# Mutating a nanobody against FlgN

The target was the flagellar biosynthesis protein FlgN from Gammaproteobacteria.

Target sequence: MIEPSLILSLLNKQQEHLQVLLSLLKSELAAISSRDVERLDQGCVSKVQQLELIQQLDQQISELPQLAELKNQSWFSDAVSQLDNLLEQCKEQNEVNRQSVEQSQLVVERFKHEILQNRGKAGLTYTAKGKPAVDSIGKGIKA

Starting nanobody, numbered sequentially along the chain: EVQLVESGGGLVQAGGSLRLSCVASGITIREHPMAWYRQPPGNERDWVATILRPFKVYADSVKGRFTVSRDNAKNTLYLQMNSLEPEDTATYYCWDDDNDIWGQGTLVTVSS

Here is the predicted structure of the unmutated complex.
């Protein structure tokens, strides 16, 4: 039996990162609605930094030597499913934002808004749903 | 000084319920991983439950019967134990992971 406190501390840190990302995405929608291009640009920088933090921690957890054993434990699956739900909220908000930018006819570097869409499709590496987010993110940021 | 003080243990018949409390001083438990462990007579300490917002996780042997919670205003960790079995007989300890601090323990005896 793996003692959960260390693992839960890592998962909680990831949950905090995802909550910050969700907050940034909600602020982005407000900036799109107000057509505040400077705020959009600043928000995109913050989103990229936040996605990098999420990716790094996702990789750290995926490289834990006990990960195979953890995946068989019900408490780990339950905790990870909460993170996956929060990631889905981020993906949903990002899609709303993408559509809003499209409809507003704002001239913004559109590849910045697609970063989350590419990274979010893979899901977290330690969930039942996904491949490592790193593989998806690295090739999707060109332009 | 960080201290954890458990209370609420006692003798209970199988099928009964108890609520254990762990009052913390010297730390604010809101942001810390806090856990319950138990030590059956003559055995090693076994993990029971851990809480770290928003996560509550349980050992398989107690899932569905025990609930961990905390009251941040009272700086108190709780363990609600329902449907108790004789195998639950143990000294129960609360543990603060960040400081590696244990309480003194509270004895729970479940009679058949």
């Amino acid at each position: 039996m793996i003692e959960p406190s260390l693992i839960l501390s890592l998962l909680n840190k990831q949950q905090e990162h995802l909550q910050v990302l969700l907050s940034l995405l909600k602020s982005e929608l407000a900036a799109i609605s107000s057509r505040d291009v400077e705020r959009l640009d600043q928000g995109c920088v913050s989103k990229v930094q936040q996605l990098e933090l999420i990716q790094q921690l996702d990789q750290q957890i995926s490289e834990l030597p006990q990960l195979a054993e953890l995946k068989n434990q019900s408490w780990f699956s339950d905790a990870v499913s909460q993170l996956d739900n929060l990631l889905e909220q981020c993906k949903e908000q990002n899609e709303v934002n993408r559509q809003s930018v499209e409809q507003s006819q704002l001239v913004v570097e559109r590849f910045k808004h697609e970063i989350l869409q590419n990274r979010g499709k893979a899901g977290l590496t330690y969930t039942a749903k996904g491949k490592p987010a790193v593989d998806s993110i690295g090739k999707g940021i060109k332009a | 000084e960080v201290q954890l003080v458990e209370s609420g243990g006692g003798l209970v018949q199988a099928g009964g319920s108890l609520r254990l409390s762990c009052v913390a001083s010297g730390i604010t438990i809101r942001e810390h991983p806090m856990a319950w462990y138990r030590q059956p007579p003559g055995n090693e300490r076994d993990w029971v439950a851990t809480i770290l917002r928003p996560f509550k996780v349980y050992a398989d042997s107690v899932k569905g019967r025990f609930t961990v919670s905390r009251d941040n205003a009272k700086n108190t960790l709780y363990l609600q134990m329902n449907s108790l079995e004789p195998e639950d007989t143990a000294t129960y300890y609360c543990w603060d992971d960040d400081n590696d601090i244990w309480g003194q323990g509270t004895l729970v005896t479940v009679s058949s």

All structures and binding effects described here came from computational prediction, not from laboratory measurement.

## Trial 1: V57L

Binder Val57, in CDR2, rested against the target's Pro4, Leu8 and Trp75. With V57L built in, FlgN was predicted to find the nanobody a far looser partner. No reliable pose emerged; leucine's extra reach may not have fitted this hydrophobic patch as the loop then sat.

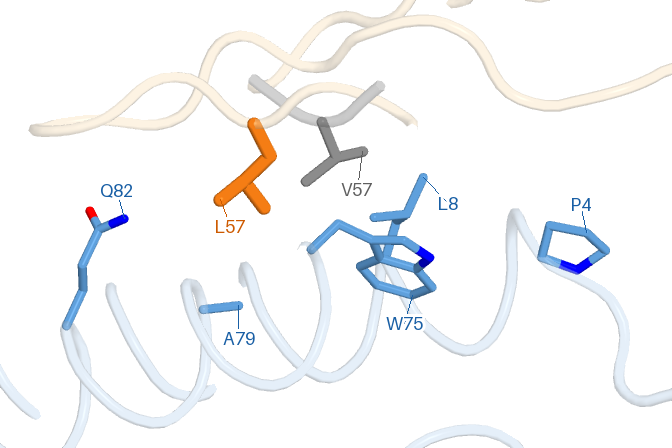
V57L near target Pro4, Leu8 and Trp75, with the old side chain gray, the new one orange and target residues blue. The close-ups each come from a single predicted structure, whose polar contacts are dashed; the description keeps to bonds found in a majority of the models.

## Trial 2: T50S, P54A, V57Q

These CDR2 mutations replaced Thr50, against target Leu8, Pro54, against target Gln15, and Val57 again. The modeling suggested that they greatly loosened binding relative to the parent sequence. The complex could not be placed with confidence. Polar glutamine seemed ill suited to a hydrophobic patch, but no mutation was isolated.

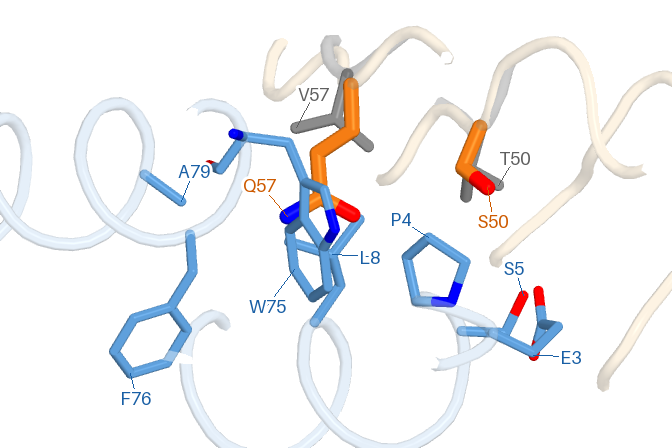
V57Q and T50S, overlaid on the parent's pose, near target Pro4, Leu8 and Trp75.

## Trial 3: V57F, Y58W, D97S

Besides Val57, this changed binder Tyr58, which grazed target Trp75, and CDR3 Asp97, which touched target Ser5 near the like-charged Glu3. The predicted outcome was a severely destabilized complex. Without a trustworthy pose, crowding by the two enlarged side chains remained only a guess.

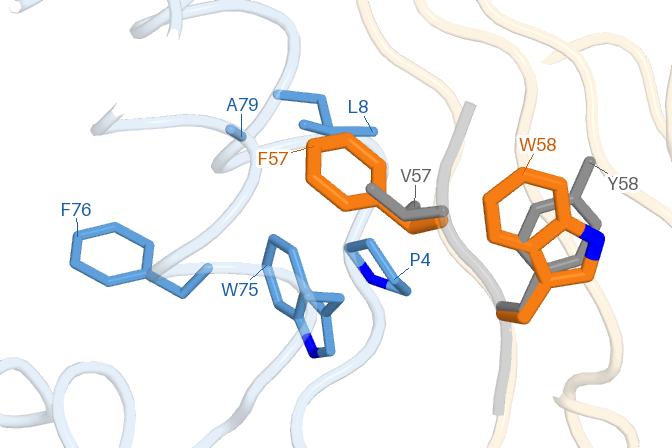
V57F and Y58W, overlaid on the parent's pose, near target Pro4, Leu8 and Trp75.

## Trial 4: P33S

Binder Pro33, in CDR1, only brushed target Ser5 and Ser9. Predicted binding of the P33S variant was on par with the parent sequence, which was retained. Serine still skimmed Ser5, suggesting a peripheral position.

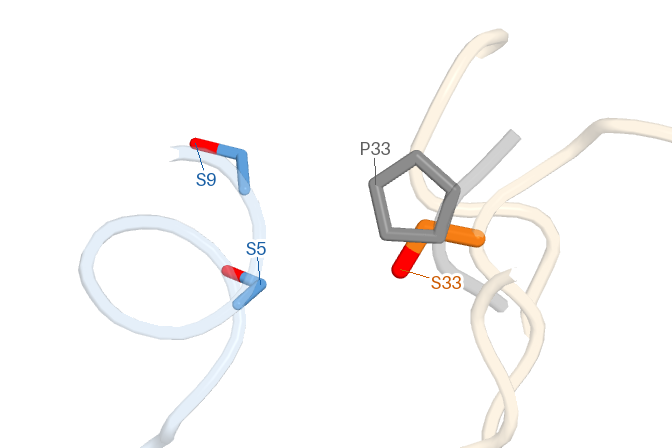
P33S beside target Ser5 and Ser9.

## Trial 5: F55K

Binder Phe55, in CDR2, nestled among target Leu8, Leu11, Asn12, Ala79, Gln82 and Leu83. F55K brought a large loss of predicted affinity, with no dependable pose. Lysine presumably put a charge where a ring had covered largely nonpolar helical surface.

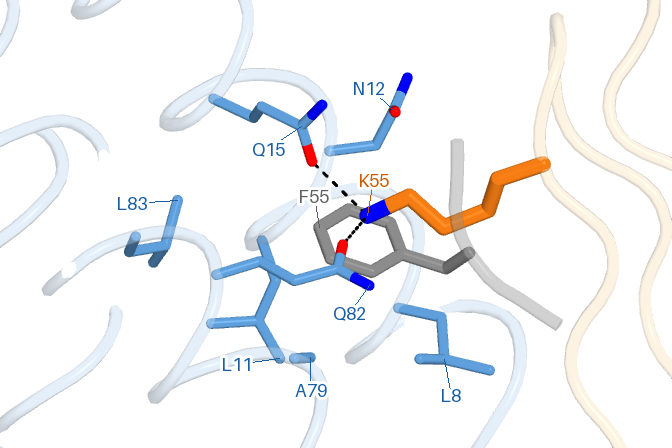
F55K among target Leu8, Leu11, Ala79 and Leu83.

## Trial 6: L52F

Binder Leu52, in CDR2, lay across target Leu8, Ser9 and Asn12. The L52F variant outperformed the parent sequence in predicted binding and replaced it. Phenylalanine touched the same residues, perhaps covering them more fully in this version of the loop.

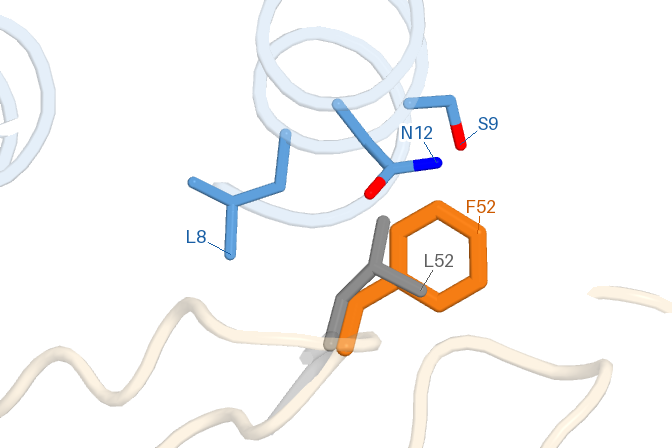
L52F against target Leu8, Ser9 and Asn12.

## Trial 7: V57L

V57L was tried alongside Phe52, with binder Val57 still against target Pro4, Leu8 and Trp75. FlgN was again predicted to find this a much looser partner than the parent sequence. No credible pose appeared, so Phe52 had apparently not made room for leucine.

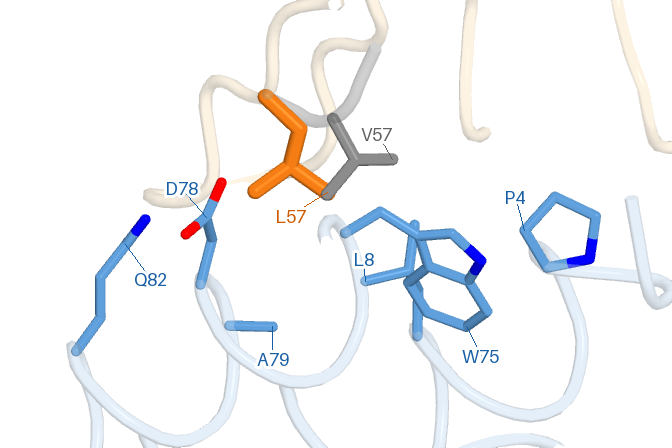
V57L near target Pro4, Leu8, Trp75 and Ala79.

## Trial 8: R53Y

Binder Arg53, in CDR2, leaned on target Asn12 and formed a salt bridge with Glu16. The modeled complex suggested that R53Y loosened binding sharply. Tyr53 made a backbone hydrogen bond to Asn12, while binder Thr50 lost target Pro4. Giving up the charge pair was the likeliest cost.

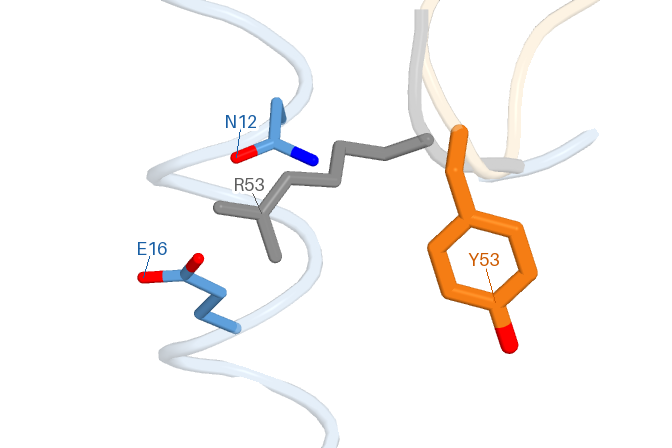
R53Y beside target Asn12 and Glu16.

## Trial 9: T50I, P54L, Y58W

Binder Thr50 touched target Pro4 and Leu8, Pro54 met Gln15, and Tyr58 grazed Trp75. Enlarging all three was predicted to destabilize the complex severely. The pose was too uncertain to interpret, and no single mutation could be blamed.

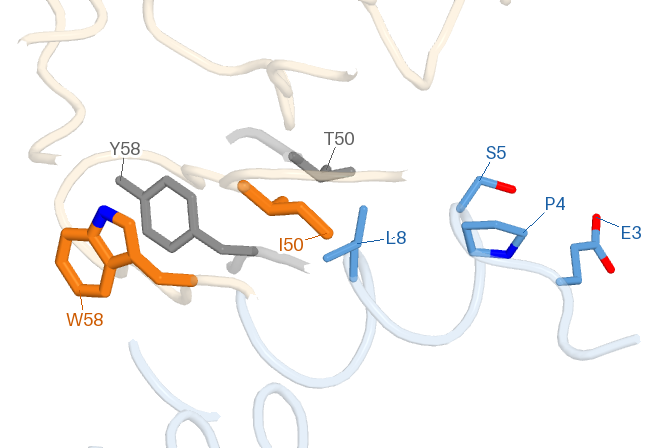
T50I and Y58W with target Glu3, Pro4, Ser5 and Leu8.

## Trial 10: F52S

Binder Phe52 covered target Leu8, Ser9 and Asn12. Predicted binding of the F52S variant was far weaker than that of the parent sequence. Serine kept only Leu8; binder Pro33 lost target Ser5, and binder Arg53 lost both Asn12 and its bridge to Glu16. In this loop, the larger side chain probably helped seat its neighbors.

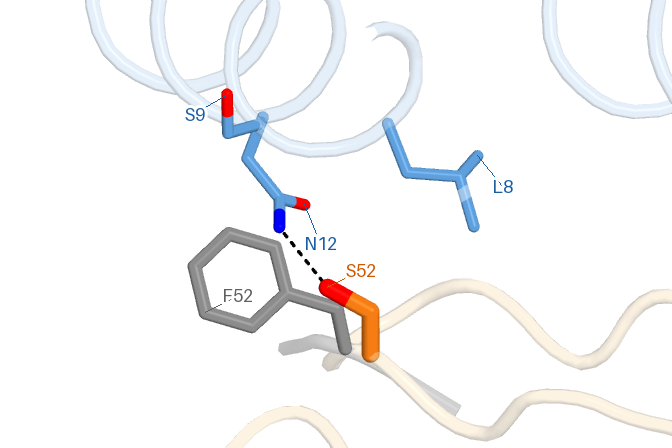
F52S beside target Leu8, Ser9 and Asn12.

## Trial 11: P54Y, V57L, D97E

Binder Pro54 touched target Gln15, Val57 sat on Pro4, Leu8 and Trp75, and Asp97 met Ser5 near Glu3. Together the mutations brought a gain in predicted affinity, and the variant became the parent sequence.

Tyr54 lay against target Gln15 and Glu16, with backbone hydrogen bonds to Asn12 and Gln82. Leu57 kept Pro4 and Trp75 but left Leu8, and Glu97 kept Ser5 without the close approach to Glu3. Binder Tyr37 gained packing and a hydrogen bond with target Glu3, and Phe52 a backbone hydrogen bond to Asn12. Binder Pro33, Thr50 and Phe52 lost target Ser5, Leu8 and Ser9, respectively. A slightly reseated loop might explain why leucine was now tolerated, though no mutation could be credited alone.

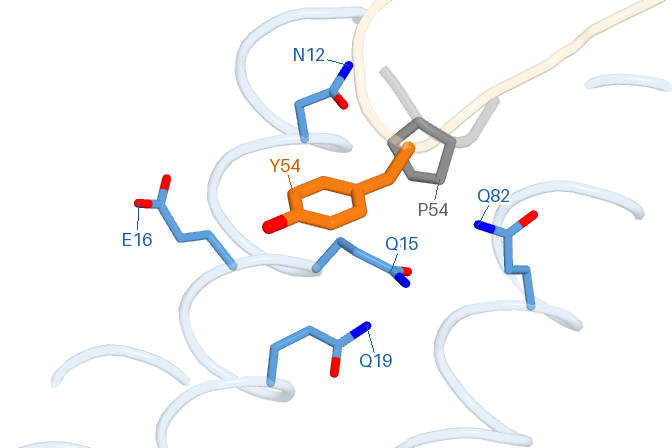
P54Y among target Asn12, Gln15, Glu16 and Gln82.

## Trial 12: R53P, Y54W, F55Y

Binder Arg53 touched target Asn12, Tyr54 spanned Asn12, Gln15, Glu16 and Gln82, and Phe55 occupied the site around Leu11, Ala79 and Leu83. In predicted binding, the variant fell far short of the parent sequence. No convincing pose was found. Proline could have distorted the loop, or either altered ring could have fitted poorly.

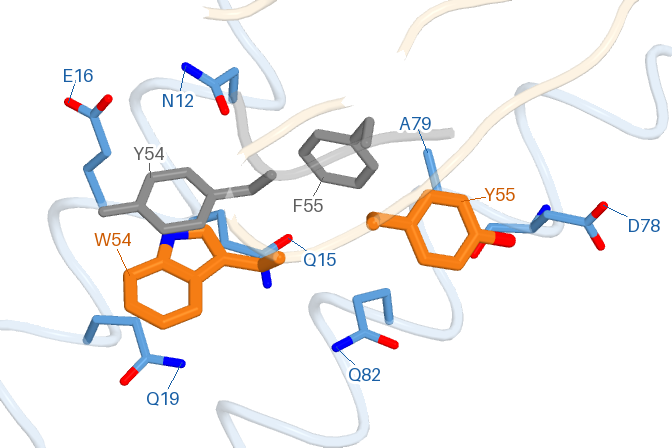
F55Y and Y54W near target Asn12, Gln15, Ala79 and Gln82.

## Trial 13: F52S

Binder Phe52 now touched target Leu8 and made a backbone hydrogen bond to Asn12. With F52S built in, FlgN was predicted to find the nanobody a tighter partner, and this became the parent sequence. Serine kept Leu8 and hydrogen-bonded to Asn12. Binder Trp95 gained target Ser5, while Arg53 lost its packing on Asn12. The reversal from trial 10 suggested that the intervening mutations, perhaps through Tyr54's anchoring, had made the ring at 52 dispensable.

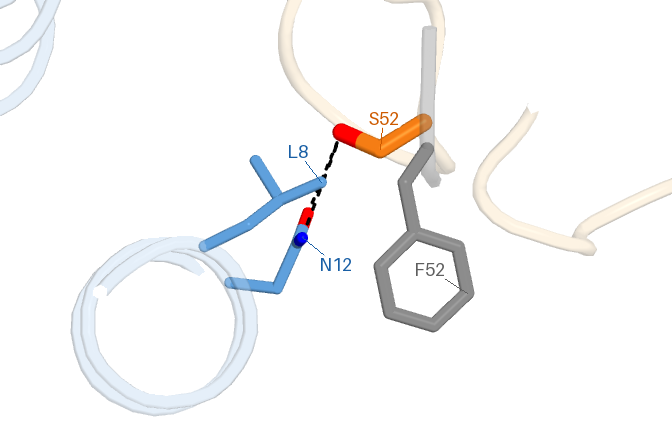
F52S beside target Leu8 and Asn12.

## Trial 14: S52V, R53K, Y54P

Binder Ser52 engaged target Leu8 and Asn12, and Arg53 paired with Glu16. Tyr54 stretched from Asn12 to Gln19, hydrogen-bonding to both and to Gln82. The modeling suggested that replacing all three greatly loosened binding, and it gave no reliable pose. Lysine preserved the charge, but valine and proline reduced hydrogen-bonding capacity, possibly unmooring the loop.

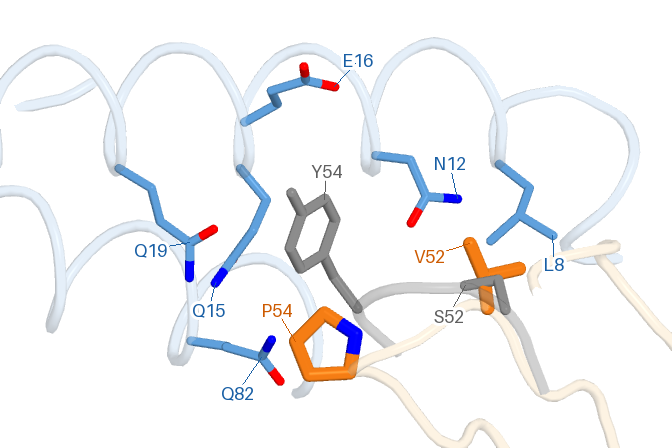
Y54P and S52V, overlaid on the parent's pose, near target Leu8, Asn12, Gln15 and Gln19.

## Trial 15: Y54L

Here binder Tyr54, lying along target Asn12, Gln15, Glu16 and Gln19, was changed alone. The predicted outcome of Y54L was a strongly destabilized complex. Leucine touched Gln15 and Leu86, the hydrogen bonds at this position vanished, and the pose shifted. Binder Trp47, Leu57 and Glu97 picked up target Leu8, Ala79 and Ser9, respectively, but Tyr37 and Trp47 lost packing on Glu3, and Ser52 left Leu8. Tyrosine's polar contacts had probably held the binder in register.

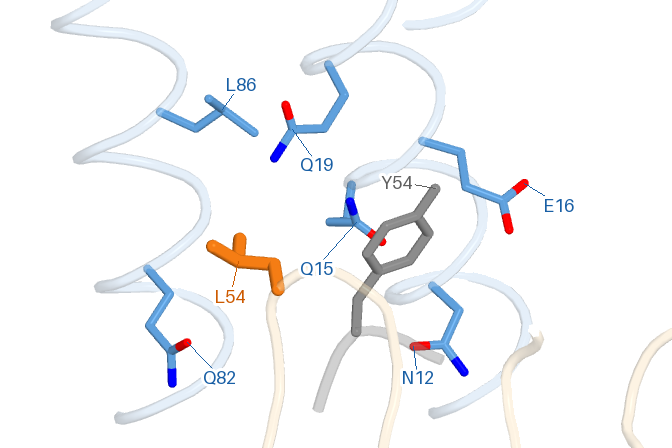
Y54L near target Asn12, Gln15, Gln19 and Leu86.

## What FlgN wants from a binder

The best design came from trial 13 and carried L52S, P54Y, V57L and D97E. It had a confidently modeled interface and far better predicted binding than the starting nanobody.

Final sequence: EVQLVESGGGLVQAGGSLRLSCVASGITIREHPMAWYRQPPGNERDWVATISRYFKLYADSVKGRFTVSRDNAKNTLYLQMNSLEPEDTATYYCWDEDNDIWGQGTLVTVSS

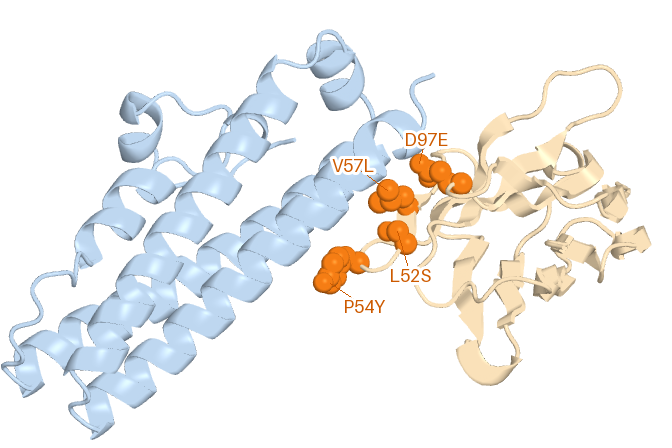
The final complex, with FlgN pale blue, the nanobody pale orange and the changed side chains as orange spheres.

The predictions favored an interface carried by CDR2 on the target's helices: Phe55 on the nonpolar site around Leu11, Ala79 and Leu83, Tyr54 along the polar stretch from Asn12 to Gln19, and Arg53 opposite Glu16. Binder positions 52 and 57 depended on context. Serine and leucine served there alongside Tyr54 and Glu97, whereas the earlier binder preferred phenylalanine and valine.

Around this core, binder Tyr37 held target Glu3, Trp47 covered Pro4 and Trp75, Asp60 and Lys63 engaged Ser74 and Asp78, and Trp95 and Glu97 met Ser5. None of these was tested alone.

The predictions argued against a positive charge at binder position 55, trading Arg53 for tyrosine, or replacing Tyr54 with leucine. They also warned against assuming that a mutation would behave the same once its neighbors had changed.